Student: The target is a cupin domain-containing protein: MKIIKSESVSPFDNPHKVKAQKLLERDDISVNLITLEKGEGLKLHKTPVDVLFFILSGEGIVEIGEEKEKVKEGDLIESPANIPHRLENTGDKTFKFLVLKLKTAGGKDA

The starting minibinder is: QSEEELEELYYAAFHAAFDLMADMNRDRQQSGDEEDAEEDARDTKEISEIIDRIDDNKDNPRILQRLIEELLRLIRRIREKRRRRRSQ

Folding the sequences together gives this model.
């Protein structure tokens, strides 16, 4: 059993300019923890794999393609590969969520 | 360059920058080579600065295109340097 304690994971600099921690990086899945202060967001971007967002705390908006919805703690959001998406903290509290990138079948050296 | 073509170039550059910055951070945490870690930190900062200039110029297509192309050249240069490092 391996436990990854998020408080022990150093943030990395990223093009979104927000607090991002890479909790897990595997060939089949990656897991980032994103922490947005009031008014911060993930900029509009594409990811070439399917993504899940899971809201850990706070509230905000998610925009995927032309769809825009409010989201809050406990919500799971599917974000299809290659569709532009963004997220924004629209609340007064810190908006935290996981970003799970669902890679194609992993991990063999070719 | 159409607005759509520039937007697609931006998405590609942004994704490449994200992946490279994440890779450099992971490798710094796993590597014991302080010289490599310092180089990766400088390269990360350079990427970040171009991203800031891109953000400041979203409404100027000619400047935006030049900055995106500059970012792509920087990413290519950094990836080549890192490949050479691993082959030593």
């Amino acid at each position: 059993m391996k436990i990854i304690k998020s408080e022990s994971v150093s943030p990395f600099d990223n093009p979104h300019k927000v607090k991002a921690q890479k909790l897990l990086e595997r060939d089949d899945i990656s897991v980032n923890l994103i922490t947005l202060e009031k008014g911060e967001g993930l900029k509009l971007h594409k990811t070439p794999v399917d993504v899940l967002f899971f809201i850990l705390s706070g509230e905000g908006i998610v925009e995927i393609g032309e769809e825009k919805e409010k989201v809050k703690e406990g919500d799971l959001i599917e974000s299809p590969a290659n569709i532009p998406h963004r997220l924004e903290n629209t609340g007064d509290k810190t908006f935290k969520f996981l970003v799970l990138k669902l890679k194609t079948a992993g991990g063999k050296d070719a | 360059q159409s607005e759509e073509e520039l937007e697609e170039l931006y998405y590609a550059a942004f994704h490449a920058a994200f992946d490279l910055m994440a890779d450099m951070n992971r490798d710094r945490q796993q590597s014991g080579d302080e010289e490599d870690a310092e180089e990766d930190a400088r390269d990360t900062k350079e990427i970040s600065e171009i991203i800031d200039r891109i953000d400041d110029n979203k409404d100027n297509p000619r400047i935006l295109q030049r900055l995106i192309e500059e970012l792509l050249r920087l990413i290519r240069r950094i990836r080549e340097k890192r490949r050479r490092r691993r082959s030593q």

Tutor: All structures and outcomes here are computed predictions, untested by experiment.

Student: Should the binder's Met21→Leu/Asp52→Ser variant be expected to bind worse than the starting design?

Tutor: Yes, far worse. In helix 1, Met21 lies against the target's Asp13, Asn14 and Pro15, while Asp52 in helix 2 forms a salt bridge with target Lys17. Serine lacks that charge, and branched leucine may fit differently, but the variant cannot be placed reliably, so neither substitution can be singled out. The starting design remains the running best.

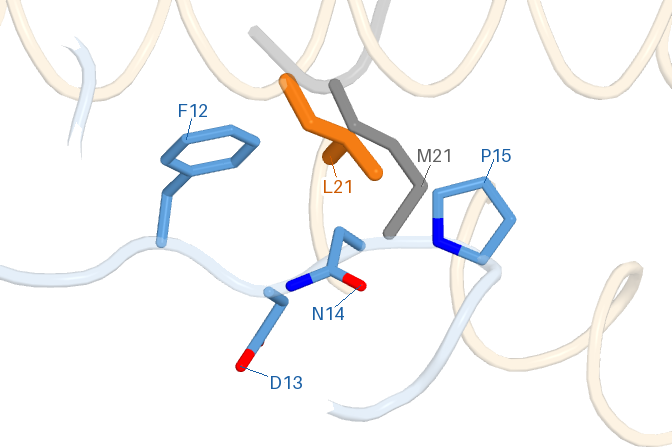
Met21→Leu near target Phe12, Asp13, Asn14 and Pro15, with the old side chain gray, the new one orange and target residues blue. Each close-up shows one of several predicted models, with close polar atoms joined by dashes; a bond that most other predictions lack is treated as absent in the text.

Student: Can Arg62→Glu be regarded as beneficial?

Tutor: No, it is predicted to be inconsequential. Neither side chain at this helix 3 position keeps contact with the target, which probably explains why reversing the charge matters so little. Arg62 stays.

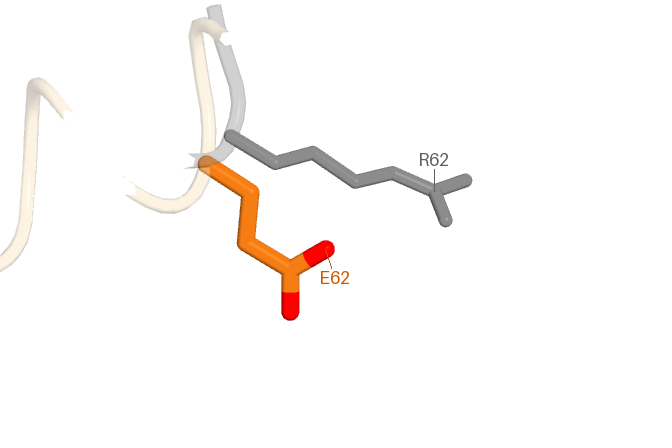
Arg62→Glu, with no target residue close enough to draw.

Student: Does the Arg26→Met variant retain less predicted affinity than the running best?

Tutor: No, it holds more. Arg26 in helix 1 has no lasting contact, whereas methionine rests against the target's Lys22 and Glu25. Its flexible, uncharged side chain plausibly suits their hydrocarbon stems without bringing another positive charge near the lysine. This becomes the running best.

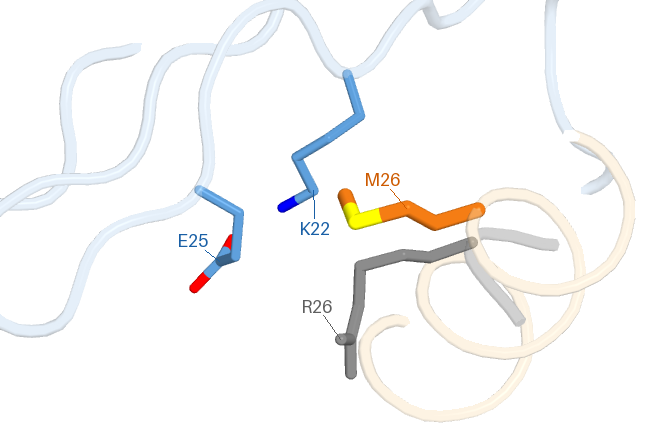
Arg26→Met beside target Lys22 and Glu25.

Student: Does Tyr11→Leu/His15→Asp leave binding unchanged?

Tutor: No, predicted binding goes up, and both helix 1 substitutions are carried forward. Tyr11 touches target His45, Lys46 and Pro84. Leucine contacts Leu44, His45 and Pro84, and its backbone hydrogen-bonds with that of Lys46.

His15 merely leans on target Pro48, whereas aspartate nestles against His45, Lys46 and Thr47, hydrogen-bonds to Thr47 and forms a salt bridge with Lys101. The binder's Phe18 also gains target Ala20 and Asn32, though a few contacts elsewhere are lost. This comparison alone cannot divide the credit.

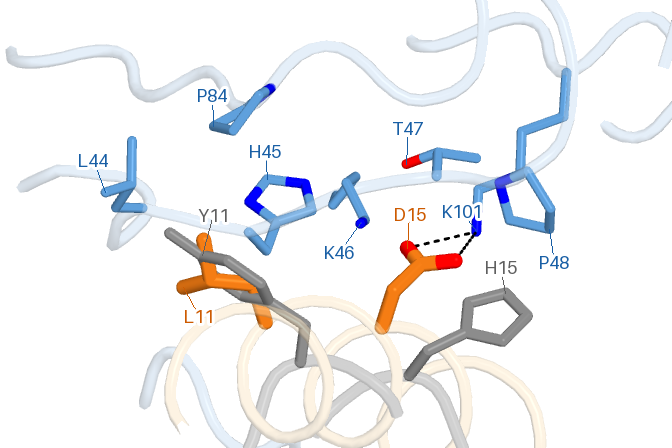
Tyr11→Leu/His15→Asp among target Leu44, His45, Lys46, Thr47, Pro48, Pro84 and Lys101.

Student: If Glu8→Asp/Ala22→Gly/Arg82→Met were the only difference from the running best, would binding remain the same?

Tutor: No, it is predicted to increase, so all three are kept. In helix 1, the shorter Asp8 preserves the salt bridge to target Lys46. Ala22 sits against target Phe12, while glycine only grazes Phe12 and Lys22. Position 82 in helix 3 makes no lasting contact either way. These contacts do not explain the gain.

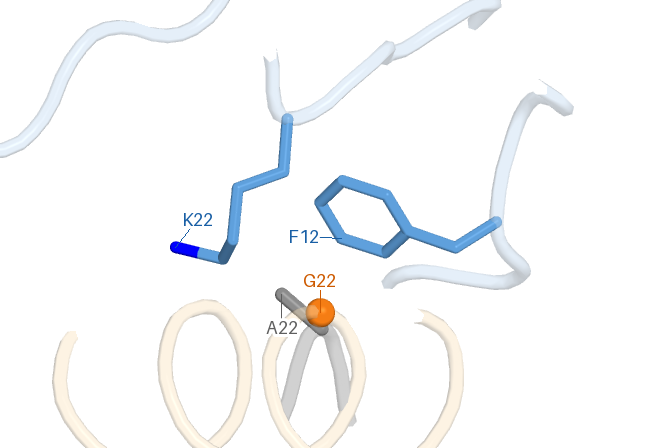
Ala22→Gly near target Phe12 and Lys22.

Student: In deciding what to keep, should we expect Asn25→Gly to bind worse than the running best?

Tutor: No, about the same. Asn25 in helix 1 rests on target Phe12, and glycine gives up most of that contact, suggesting it contributes little. Asn25 stays.

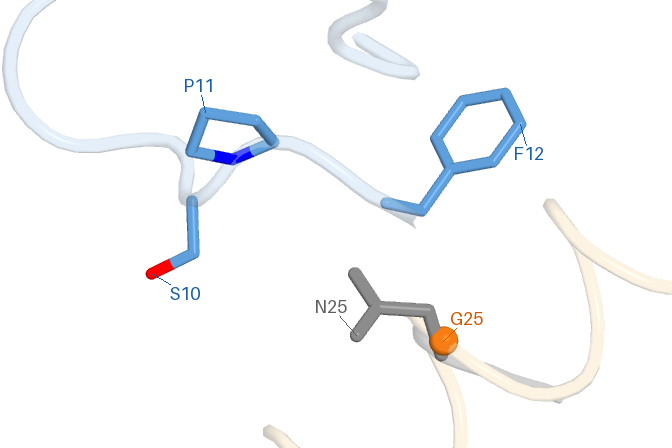
Asn25→Gly near target Ser10, Pro11 and Phe12.

Student: Would Phe14→Met/Glu34→Pro help engage the target?

Tutor: No, the predicted effect is negligible, and neither is kept. Phe14 in helix 1 covers target Pro15, His16 and Lys43, whereas methionine just brushes Pro15 and His45. Position 34 in helix 2 has no lasting contact in either form. The ring appears dispensable here.

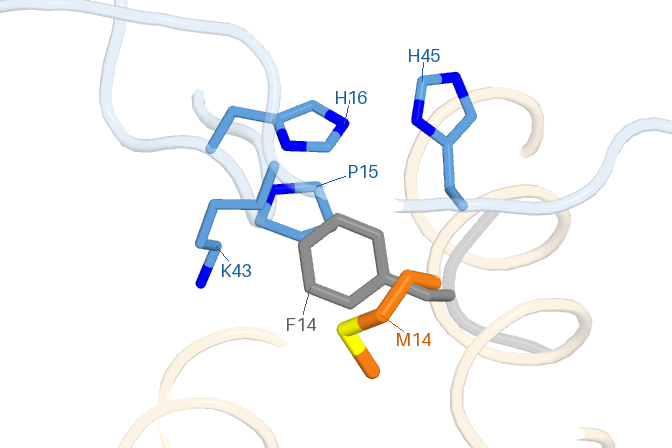
Phe14→Met near target Pro15, His16, Lys43 and His45.

Student: Does the Gln29→Asp variant retain less predicted affinity?

Tutor: No, it retains about the same. Both side chains at this helix 1 position only skim target Ser10, so the added charge apparently finds no useful partner. Gln29 stays.

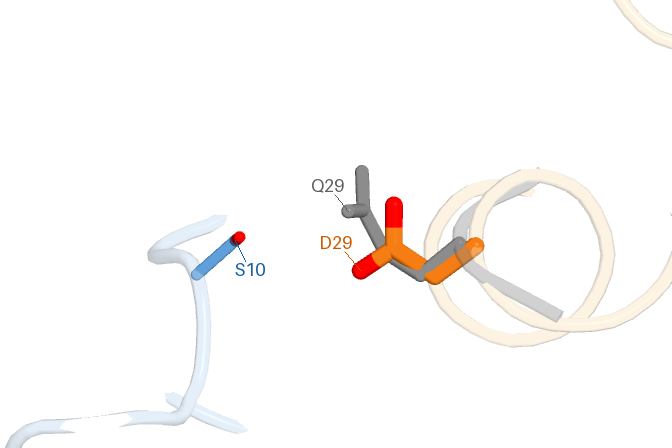
Gln29→Asp near target Ser10.

Student: Does Ala12→Ser/Glu49→Arg/Ile51→Leu leave binding unchanged?

Tutor: Yes, essentially unchanged in the prediction. Serine, like alanine, hardly reaches target Lys46 from helix 1. In helix 2, position 49 makes no lasting contact, and leucine replaces isoleucine against target Pro15, a similar nonpolar group in the same role. None is kept.

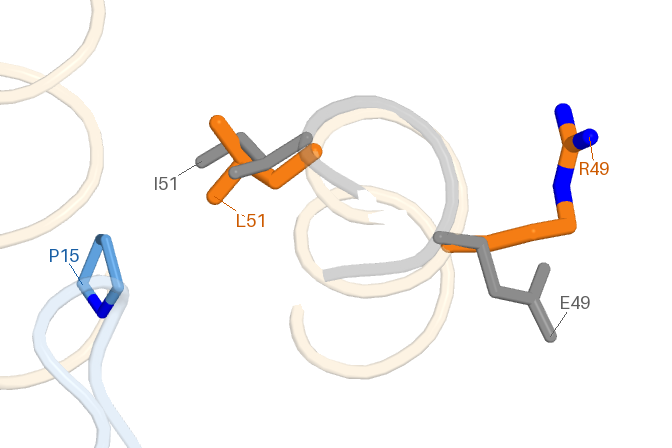
Ile51→Leu and Glu49→Arg, with target Pro15.

Student: With Leu11→His as the only difference, would binding remain the same?

Tutor: No, it is predicted to fall sharply. Histidine touches target His45 and Lys46 but loses Leu44, Pro84 and the backbone hydrogen bond. The binder's Asp15 also slips away from His45 and Lys46. A polar ring seems a poor match for the nonpolar patch that leucine covers, and Leu11 stays.

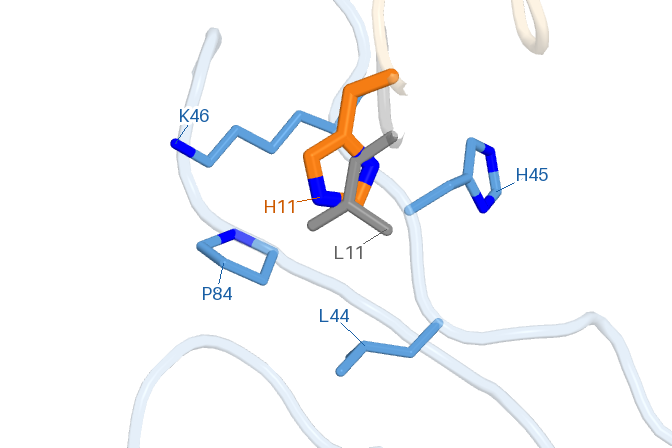
Leu11→His among target Leu44, His45, Lys46 and Pro84.

Student: Should Phe14→Tyr/Asp15→Asn/Thr44→Tyr be expected to bind worse than the running best?

Tutor: Yes, worse, so it is set aside. Tyr14 keeps target Pro15 and Lys43 but loses His16, while Tyr44 in helix 2 settles on target Asp13, which threonine scarcely reaches. Neutral Asn15 trades the salt bridge to target Lys101 for a hydrogen bond and still touches Thr47, without hydrogen-bonding to it. The lost charge is a plausible cause, though it is not isolated.

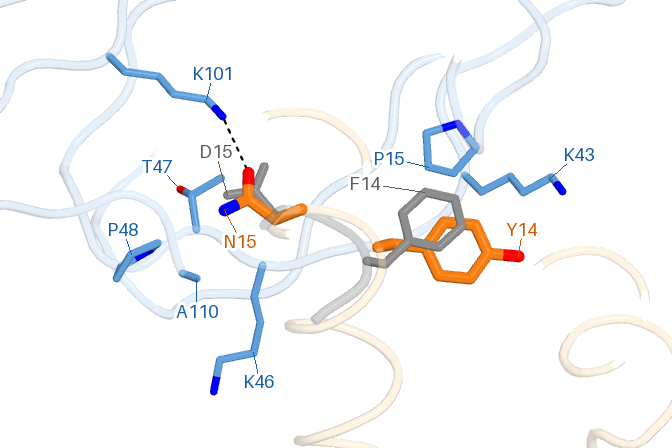
Asp15→Asn and Phe14→Tyr near target Pro15, Lys43, Lys46, Thr47, Pro48 and Lys101.

Student: Can Ala12→Asp/Asp19→His/Gly22→Tyr be considered beneficial?

Tutor: No, it is predicted to be strongly detrimental and is dropped. Along helix 1, Asp12 gains a salt bridge to target Lys46, and Tyr22 reaches Phe12 and Lys22. However, His19 replaces a salt bridge to target Lys101 with a hydrogen bond and packing. The binder's Asp15 also loses its contacts with His45 and Lys46 and its hydrogen bond to Thr47. The new contacts may come at the cost of more valuable ones.

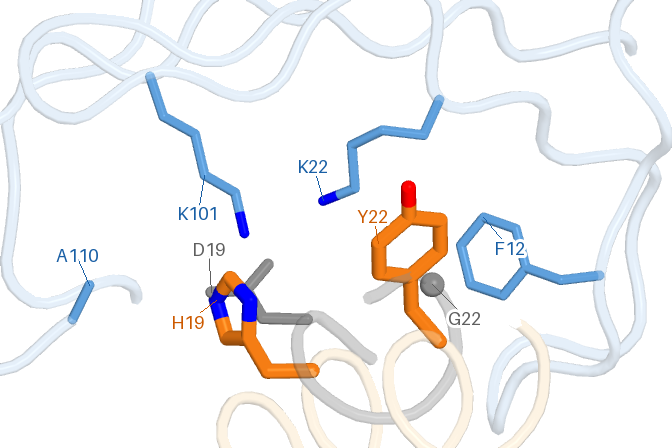
Asp19→His and Gly22→Tyr near target Phe12, Lys22 and Lys101.

Student: Does the Phe14→Met/Ser87→Ala variant hold less predicted affinity than the running best?

Tutor: No, about the same, and it is not kept. This time methionine lies against target Pro15 and Lys43, losing only His16, and the binder's Ser48 gains a hydrogen bond to target Lys17. Position 87 in helix 3 has no lasting contact. Again, methionine seems an adequate stand-in at 14.

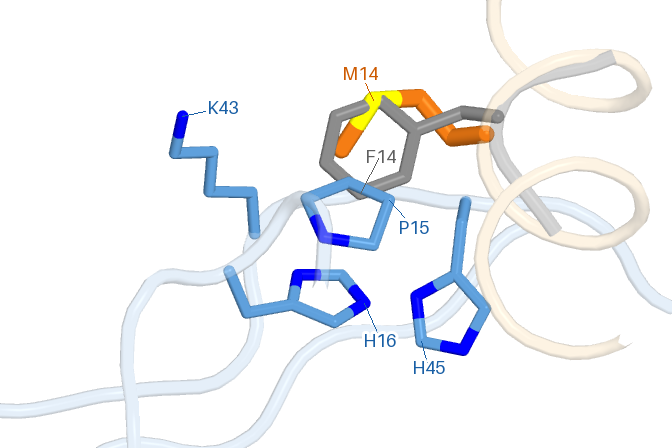
Phe14→Met beside target Pro15, His16, Lys43 and His45.

Student: Does Glu49→Arg/Lys58→Glu leave binding unchanged?

Tutor: Yes, predicted binding hardly moves. Neither position, one in helix 2 and one in a loop, engages the target before or after, so their charges probably matter little. The running best stands.

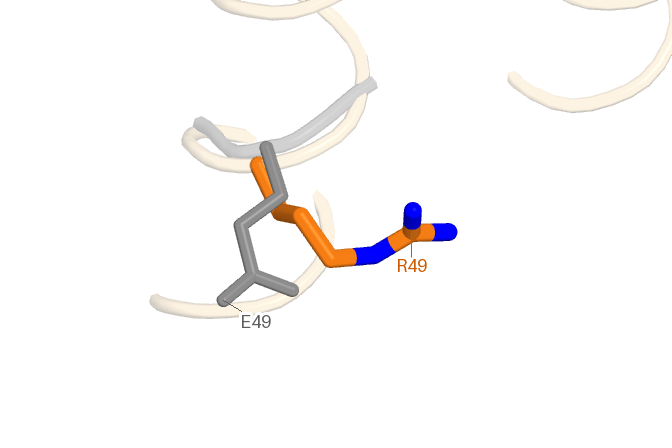
Glu49→Arg, with no target residue near enough to show.

Student: If Asp15→Gln were the only difference, would binding remain the same?

Tutor: No, it is predicted to decrease. Glutamine touches target His45 and Thr47 and hydrogen-bonds to His45, but loses the Lys101 salt bridge and the Thr47 hydrogen bond. As with asparagine, a neutral amide seems unable to replace the short, charged carboxylate. Asp15 stays.

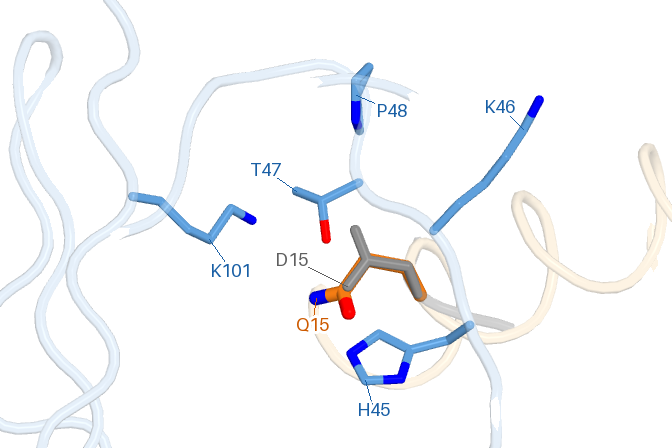
Asp15→Gln among target His45, Lys46, Thr47, Pro48 and Lys101.

Student: Should we expect Asp19→His/Asn25→Tyr/Asp52→Glu to bind worse than the running best?

Tutor: Yes, worse, and it is discarded. Tyr25 adds target Ser10 to the Phe12 contact, but two salt bridges disappear: His19 leaves target Lys101 and only grazes Lys22, and the longer Glu52 scarcely meets Lys17. The binder's Met26 also loses target Glu25. The broken bridges are likely culprits, though their shares are unknown.

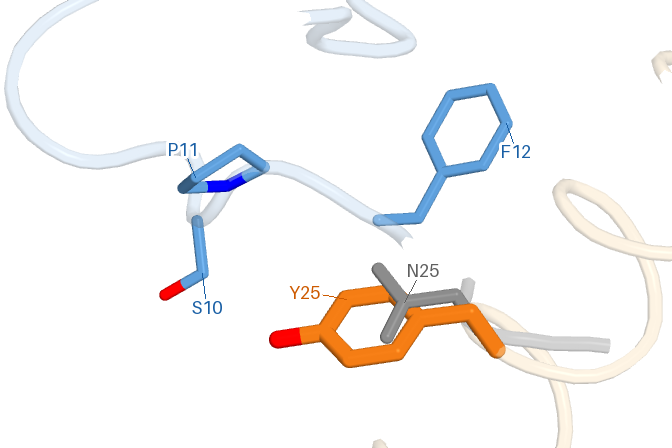
Asn25→Tyr near target Ser10, Pro11 and Phe12.

Student: Is Leu11→Tyr beneficial for engaging the target?

Tutor: No, it is predicted to be detrimental. Restoring the original tyrosine preserves contact with target Leu44, His45 and Pro84 and the backbone hydrogen bond, and even adds packing against Lys46. The contacts therefore do not explain the decline, though leucine may simply fit better than either ring tried. Leu11 stays.

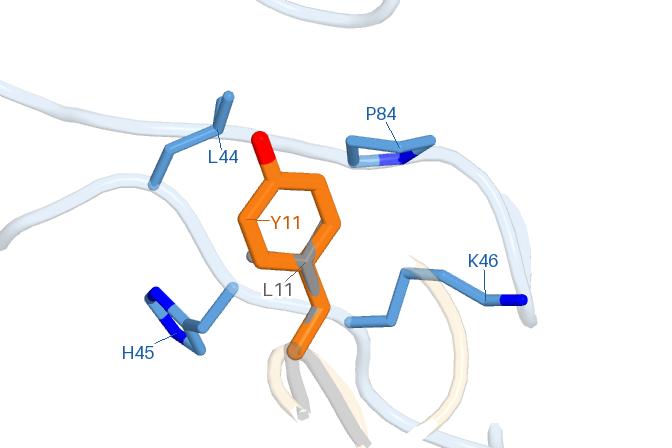
Leu11→Tyr among target Leu44, His45, Lys46 and Pro84.

Student: Which design comes out best overall?

Tutor: The one carrying Glu8→Asp/Tyr11→Leu/His15→Asp/Ala22→Gly/Arg26→Met/Arg82→Met, which is predicted to bind far better than the start, with a confidently modelled interface.

Its sequence is: QSEEELEDLYLAAFDAAFDLMGDMNMDRQQSGDEEDAEEDARDTKEISEIIDRIDDNKDNPRILQRLIEELLRLIRRIREKMRRRRSQ

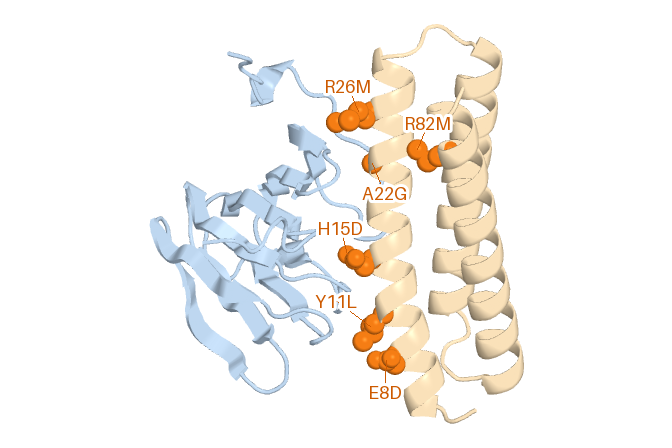
The final complex, with the target pale blue, the binder pale orange and side chains that differ from the start as orange spheres.

Student: What does this target want from a binder?

Tutor: The predictions favor an interface carried mainly by helix 1. Single substitutions support three choices: leucine at 11 against target Leu44, His45 and Pro84; aspartate at 15 for Thr47 and Lys101; and methionine at 26 against Lys22 and Glu25.

Around these, the binder's Asp8, Asp19, Asp23 and Asp52 pair with target Lys46, Lys101, Lys22 and Lys17, respectively. Its nonpolar Phe14, Phe18, Met21 and Ile51 gather around target Pro15, with methionine tolerated at 14 and leucine at 51. These roles are less directly tested.

The predictions argue against histidine or tyrosine at 11 and neutral amides at 15. More tentatively, they discourage replacing Asp19 or Asp52, which change only in combinations that fare worse. Charge changes away from the interface offer little, and extra contacts are no assurance of stronger predicted binding.